The target is a bacterial diguanylate cyclase.

Target sequence: MDAKRIQLVEQIRTAISRETERARVLEIAIRLIDSYSDDFNWTGFYMVEGDVLKVGPYIGPVTEHTVIPLGRGICGAAATRKTTVVVDDVLADPRFLACSIHTRSEIVVPLMDGERCIGEIDIDSNRIANFTAEDREMLEAIAQVVVEKLRQI

Starting nanobody, numbered sequentially like the target: EVQLVESGGGLVQAGGSLRLSCAASGRTISTYDMGWFRQAPGKERTFVARIFSDIDATYYADSVKGRFTISRDNAKNTVYLQMNSLKPEDTAIYYCAAMGITELGEGIKYWGQGTQVTVSS

This is the structural model for those sequences.
Amino acid sequence: MDAKRIQLVEQIRTAISRETERARVLEIAIRLIDSYSDDFNWTGFYMVEGDVLKVGPYIGPVTEHTVIPLGRGICGAAATRKTTVVVDDVLADPRFLACSIHTRSEIVVPLMDGERCIGEIDIDSNRIANFTAEDREMLEAIAQVVVEKLRQI
Amino acid sequence: EVQLVESGGGLVQAGGSLRLSCAASGRTISTYDMGWFRQAPGKERTFVARIFSDIDATYYADSVKGRFTISRDNAKNTVYLQMNSLKPEDTAIYYCAAMGITELGEGIKYWGQGTQVTVSS
Repeated sequence: MDAKRIQLVEQIRTAISRETERARVLEIAIRLIDSYSDDFNWTGFYMVEGDVLKVGPYIGPVTEHTVIPLGRGICGAAATRKTTVVVDDVLADPRFLACSIHTRSEIVVPLMDGERCIGEIDIDSNRIANFTAEDREMLEAIAQVVVEKLRQI
Repeated sequence: EVQLVESGGGLVQAGGSLRLSCAASGRTISTYDMGWFRQAPGKERTFVARIFSDIDATYYADSVKGRFTISRDNAKNTVYLQMNSLKPEDTAIYYCAAMGITELGEGIKYWGQGTQVTVSS
């Protein structure tokens, strides 16, 4: 992982370190993630509540997908599989739930507390194949930082 | 509502400097992340710089990092963009933005009208 990606992970860790509200932790994290790249065109959290994913803070076009059943869409697949899902071309993926007509690729990174998925980071890009292995590594590190902080609250 | 008015644009030779200002009214900007975006002729608006409202952080597009500096003065309700070592590719309309998140979790943006920056070679 290069220096720029490492810097973002550490900026998020520092920025959320003294927060006491879960909503504030998520909001700060999503603002920093969104700032990382012009090609992050929709950046948001979904949080597990019972048997659904509910949208948390996000930056991008207004979404209709505010509640997603577990197992539905790319977000549902990541939560069910408890692993990161990278889609290089969403138009070729039948699971895709469109937030924007411009979206071409997507990454969904689960927030894992041990073996339990408590939510996920969801990023859409208007570029085909936007998300690299290094982007995945960075976002997985961010997910762990966020989870570690949420445990303290 | 937040109303944003940019100023300080103009014509400058390559290698020169300009300082853009963004005056806000209607609401204080202390609770908004503030940013600069630019739109070159025939292109989409792209990110330039962001300054965060409640954390000590700034972000820059790679193309301007090291040359541009964003700053804010909450007492004057104003955001600045110091642009140094200007290049012809910096020619664009520069827009100020105030960016927040609603209580429903939605991102919101308020935009200024823009100020033209032209860098001659």

All structures and binding outcomes here are computer predictions, not measurements.

## Mutant 1: position 33

Changing the binder's aspartate 33 to tryptophan is predicted to make it inferior to the reference, which is the best design so far and initially the starting nanobody. Asp33, in CDR1, forms a salt bridge with Arg31 on a target helix. The mutant cannot be placed reliably on the target, probably because a bulky, neutral ring cannot replace that charge pair.

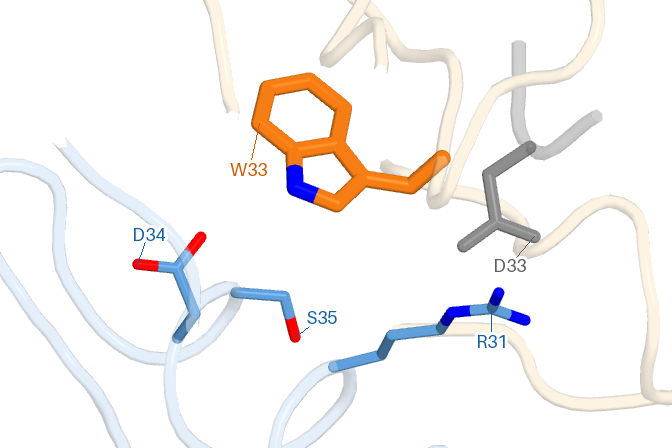
Aspartate 33 to tryptophan near target Arg31, Asp34 and Ser35, with the old side chain gray, the new one orange and target residues blue. In every panel, a dashed line is a polar contact in that particular model; a bond that most other predictions lack is treated as absent in the text.

## Mutant 2: position 101

With isoleucine 101 changed to histidine, the computed interface binds worse. In the reference, this CDR3 residue rests against the target's Glu27, Arg31 and Ile59. The mutant's position is uncertain, but a flat, polar ring may fit these surfaces less well than a branched hydrocarbon.

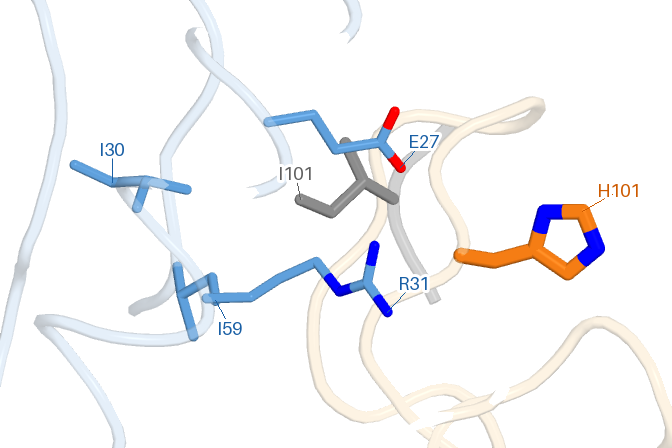
Isoleucine 101 to histidine, overlaid on the reference pose, with target Glu27, Ile30, Arg31 and Ile59.

## Mutant 3: positions 59 and 105

Set against the reference, tyrosine 59 to histidine with glycine 105 to tyrosine gives weaker predicted binding. The binder's Tyr59, in CDR2, lies against target Leu8, Gln11, Ser35 and Tyr36 and hydrogen bonds to Gln11. Gly105, in CDR3, only grazes target Pro57 and Tyr58. No dependable arrangement emerges, and either change could be responsible.

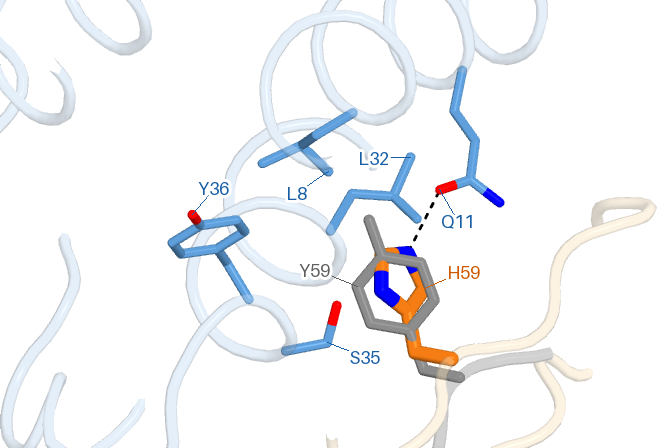
Tyrosine 59 to histidine, with target Leu8, Gln11, Leu32, Ser35 and Tyr36.

## Mutant 4: position 54

Changing aspartate 54 to asparagine destabilizes the modelled complex. From CDR2, Asp54 makes salt bridges to both Arg24 and Arg31 of the target. Asparagine has nearly the same shape but no charge, so although its own contacts are unresolved, the result suggests that the negative charge matters.

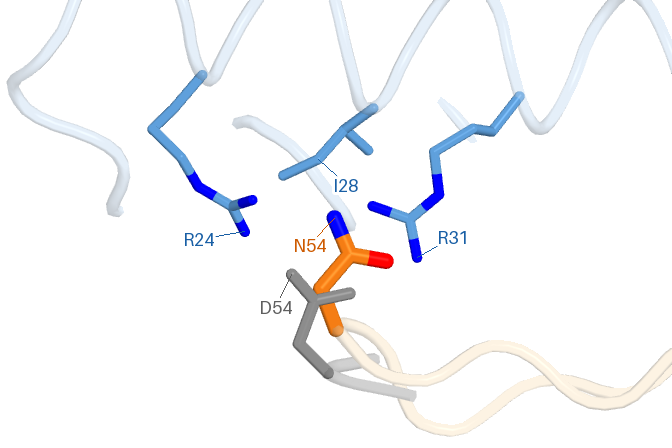
Aspartate 54 to asparagine, overlaid on the reference pose, with target Arg24, Ile28 and Arg31.

## Mutant 5: position 54

Aspartate 54 to tyrosine is expected to make the nanobody bind worse, and the model settles on no clear complex. An aromatic ring can stack against arginine, but here it appears to be a poor substitute for a carboxylate paired with target Arg24 and Arg31.

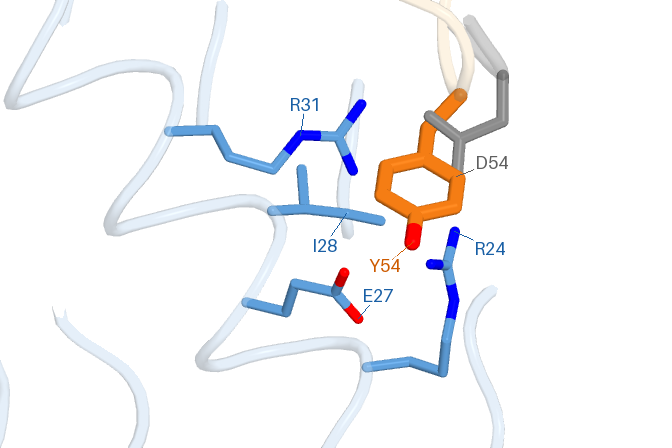
Aspartate 54 to tyrosine, overlaid on the reference pose, with target Arg24, Glu27, Ile28 and Arg31.

## Mutant 6: positions 101 and 106

Together, isoleucine 101 to glutamine and glutamate 106 to aspartate leave the binder inferior to the reference in predicted binding. The first puts an amide where Ile101 meets target Glu27, Arg31 and Ile59. The second shortens a CDR3 side chain that leans on target Tyr58 and Val62. Both could loosen packing, but the mutant's placement is too doubtful to tell.

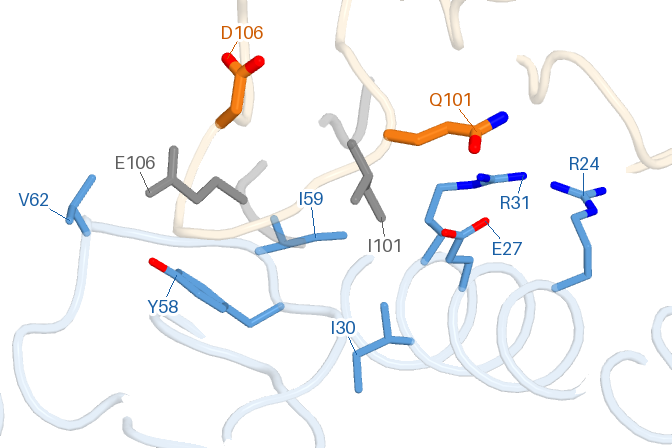
Isoleucine 101 to glutamine and glutamate 106 to aspartate, with target Arg24, Glu27, Ile30, Arg31, Tyr58, Ile59 and Val62.

## Mutant 7: positions 50 and 54

For the mutant combining arginine 50 to lysine and aspartate 54 to tryptophan, the interface is predicted to bind worse. Arg50, in CDR2, forms a salt bridge with target Asp34 and a hydrogen bond to Ser35. Lysine keeps the charge but offers fewer hydrogen bond donors. No trustworthy structure results, and losing the charge at binder position 54 might alone explain the decline.

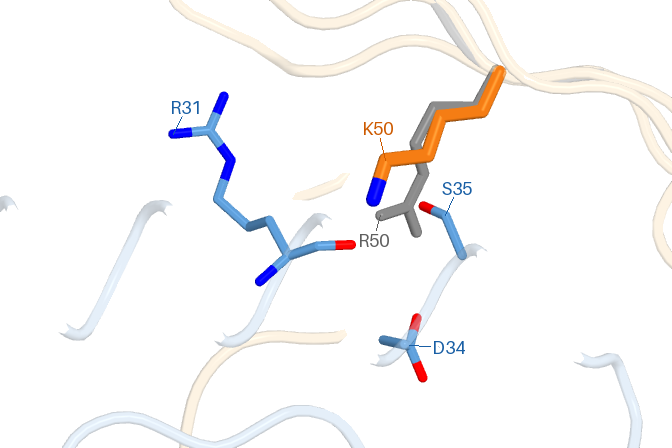
Arginine 50 to lysine, overlaid on the reference pose, with target Arg31, Asp34 and Ser35.

## Mutant 8: position 105

Compared with the reference, glycine 105 to proline is computed to bind worse. The binder's Gly105 merely brushes target Pro57 and Tyr58, so its contacts explain little, and the mutant's are undetermined. Proline may restrict the loop near binder Gly107, whose backbone hydrogen bonds to that of target Tyr58.

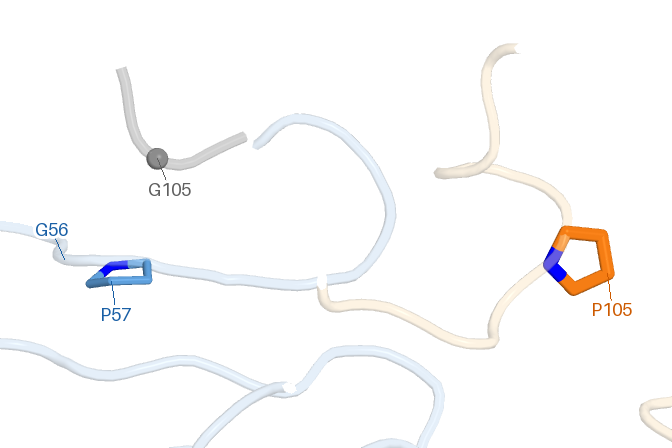
Glycine 105 to proline, overlaid on the reference pose, with target Gly56 and Pro57.

## Mutant 9: positions 50 and 101

Arginine 50 to glutamine with isoleucine 101 to methionine is predicted to destabilize the complex. Glutamine lacks the charge that pairs with target Asp34, while methionine stays nonpolar but presents a different shape to target Glu27, Arg31 and Ile59. The docking is ambiguous, and the two effects cannot be separated.

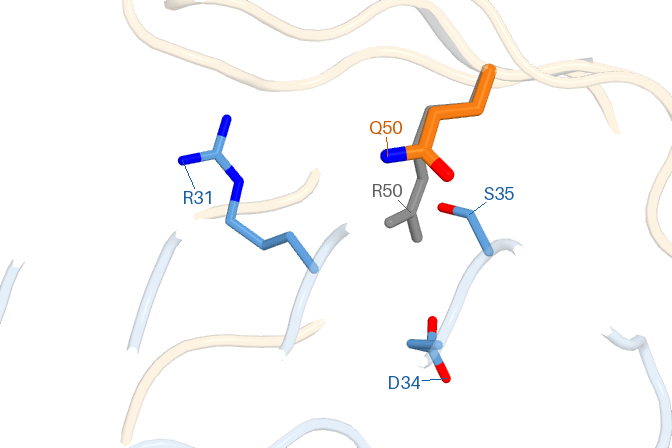
Arginine 50 to glutamine, overlaid on the reference pose, with target Arg31, Asp34 and Ser35.

## Mutant 10: position 59

Tyrosine 59 to asparagine makes the nanobody bind better in the prediction. The ring's packing against target Leu8, Gln11, Ser35 and Tyr36 and its hydrogen bond to Gln11 give way to a hydrogen bond with Ser35. Binder Asp62 also loses its salt bridge to target Lys4. These contacts do not explain the gain, though a compact residue may let the binder seat more comfortably. Asn59 is carried forward in the new reference.

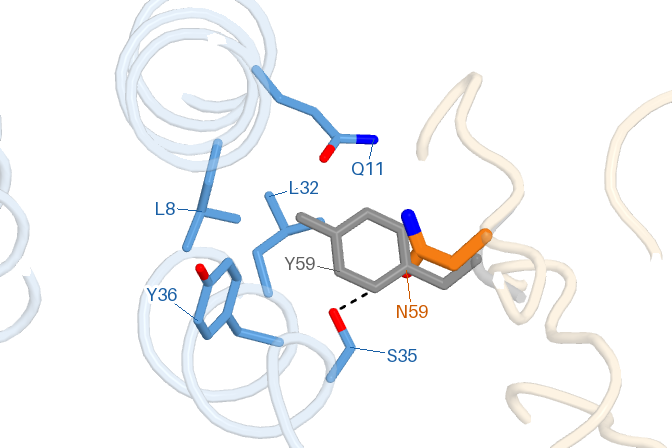
Tyrosine 59 to asparagine, with target Leu8, Gln11, Leu32, Ser35 and Tyr36.

## Mutant 11: positions 53 and 57

In predicted binding, serine 53 to threonine with alanine 57 to glycine is far inferior to the reference. Both lie in CDR2, where Ser53 hydrogen bonds to target Arg31 and Ala57 skims target Gln11. Threonine's extra methyl group could crowd the site, or glycine could slacken the loop. With no reliable complex to inspect, both remain possible.

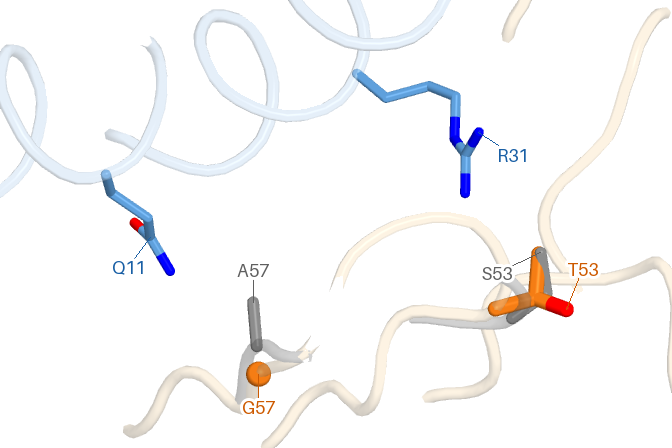
Serine 53 to threonine and alanine 57 to glycine, overlaid on the reference pose, with target Gln11 and Arg31.

## Mutant 12: positions 52 and 105

With phenylalanine 52 changed to tyrosine and glycine 105 to serine, the modelled interface binds far worse. Phe52, in CDR2, presses against target Arg31 and Leu32, while the backbone of Gly105 now hydrogen bonds to that of target Tyr58. The mutant's orientation is unclear. A hydroxyl may be hard to bury beside the leucine, or serine may disturb the backbone pairing.

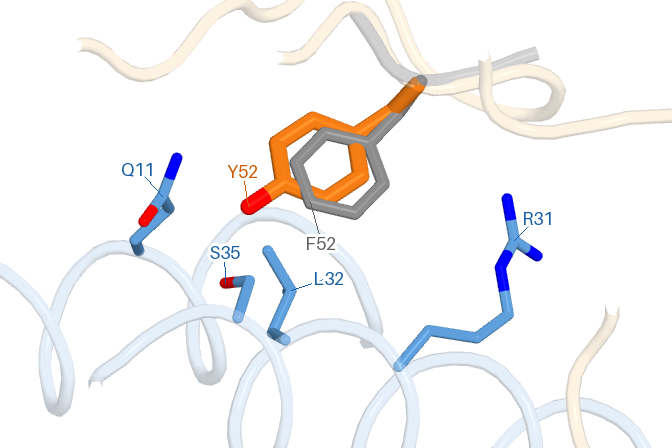
Phenylalanine 52 to tyrosine, overlaid on the reference pose, with target Gln11, Arg31, Leu32 and Ser35.

## Mutant 13: positions 54 and 105

Measured only within the model, aspartate 54 to glutamate with glycine 105 to aspartate binds far worse than the reference. Glutamate keeps the charge that serves target Arg24 and Arg31 but extends it by one carbon. Aspartate adds a charged side chain where the binder's backbone meets target Tyr58. No convincing fit is found, and the pair does not show whether glutamate alone would be tolerated.

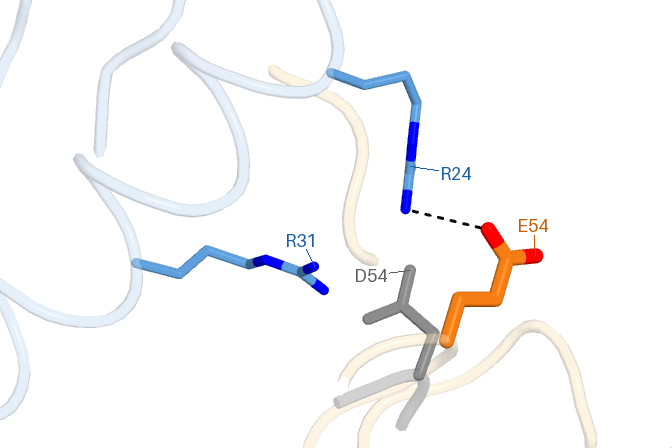
Aspartate 54 to glutamate, with target Arg24 and Arg31.

## Mutant 14: positions 53 and 59

Serine 53 to alanine with asparagine 59 to proline is predicted to stabilize the complex greatly. Each change gives up a hydrogen bond, leaving Ala53 in only light contact with target Arg31, and Pro59 with target Ser35.

Elsewhere, binder Ile55 gains packing against target Arg31, Met99 reaches target Ile59, and Asp62 recovers its salt bridge to target Lys4. In exchange, binder Ile55, Ile101 and Glu106 lose packing against target Ala15, Ile59 and Tyr58, respectively. The small, nonpolar replacements may allow a better overall seating, with proline perhaps stiffening the backbone, but neither can be credited alone. Both are carried forward in the new reference.

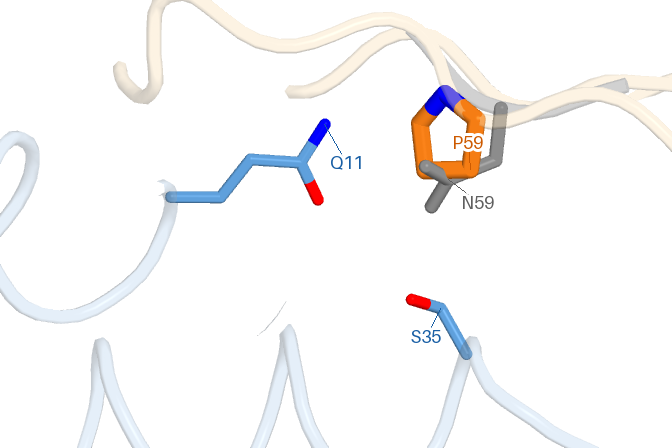
Asparagine 59 to proline, with target Gln11 and Ser35.

## Mutant 15: position 55

Isoleucine 55 to arginine is expected to make the nanobody bind far worse. Ile55, in CDR2, nestles against target Ile28, Arg31 and Leu32. The mutant has no well-defined binding position, plausibly because it brings a long, positive side chain to a hydrophobic patch that already has an arginine beside it.

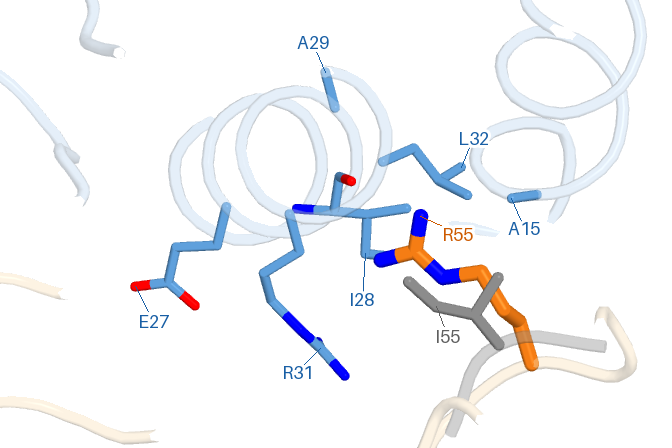
Isoleucine 55 to arginine, overlaid on the reference pose, with target Ala15, Glu27, Ile28, Ala29, Arg31 and Leu32.

## Mutant 16: position 104

Leucine 104 to threonine makes the binder inferior to the reference in computed binding. Leu104, in CDR3, packs against target Arg31 and Ile59, whereas the shorter, more polar threonine keeps no consistent contact. Binder Ile101 regains target Ile59, but Met99 loses it, and Gly105 loses the backbone hydrogen bond it now makes with target Gly60. Leucine thus seems to help anchor the loop.

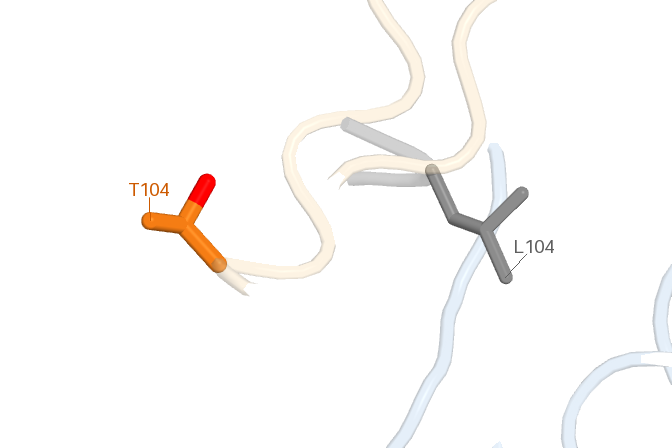
Leucine 104 to threonine, with the old binder overlaid on the new pose and no target residue close enough to draw.

## Mutant 17: positions 52 and 101

For phenylalanine 52 to leucine with isoleucine 101 to asparagine, the predicted interface binds far worse. Binder Phe52 covers target Arg31 and Leu32, and Ile101 also touches Arg31. The mutant cannot be positioned with certainty. Losing both an aromatic face and a nonpolar contact may weaken the packing around this arginine, although each change's share is unknown.

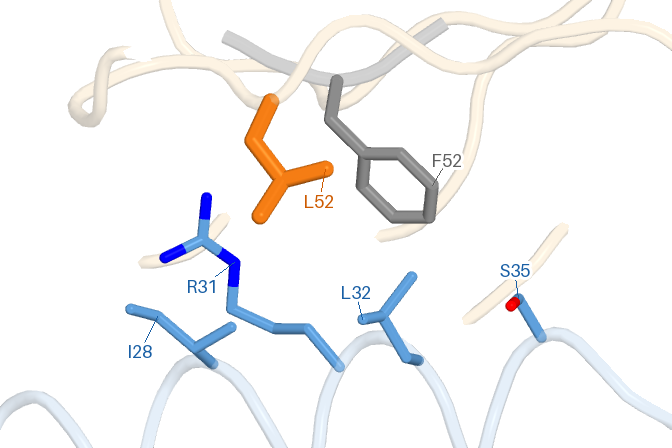
Phenylalanine 52 to leucine, with target Ile28, Arg31, Leu32 and Ser35.

## What the predictions favor

The best design is mutant 14, which differs from the start by serine 53 to alanine and tyrosine 59 to proline. It is predicted to bind far better than the starting nanobody, and its interface is modelled with confidence.

Final sequence: EVQLVESGGGLVQAGGSLRLSCAASGRTISTYDMGWFRQAPGKERTFVARIFADIDATPYADSVKGRFTISRDNAKNTVYLQMNSLKPEDTAIYYCAAMGITELGEGIKYWGQGTQVTVSS

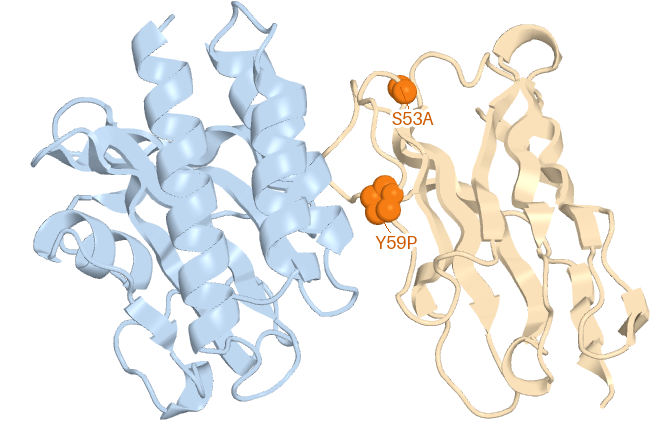
The final complex, with the target pale blue, the binder pale orange and the side chains that differ from the start as orange spheres.

The predictions favor a binder organized around the target's Arg31. Binder Asp33 and Asp54 pair with its charge, Asp54 also reaching target Arg24, while Phe52, Ile55, Ile101 and Leu104 surround it with nonpolar surface. Phe52 and Ile55 extend that packing to target Leu32, and Ile55 to Ile28. Binder Arg50 supplies a positive partner for target Asp34, though it is never changed alone.

Beyond this helix, the favored design sets Met99 and Leu104 against target Ile59, bonds the backbone of Gly105 to target Gly60, and rests Glu106 on target Pro61. From the framework, the Phe47 backbone, Asp62 and Lys65 make polar contacts with target Asp38, Lys4 and Gln7, respectively.

At binder positions 53 and 59, the predictions favor alanine and proline together, despite the hydrogen bonds surrendered. They disfavor replacing aspartate 33 or 54 with the neutral residues tried, a positive charge at 55, and polar residues at 101 or 104. Glycine is best kept at 105, where proline alone, and every other replacement in combination, lowers predicted binding.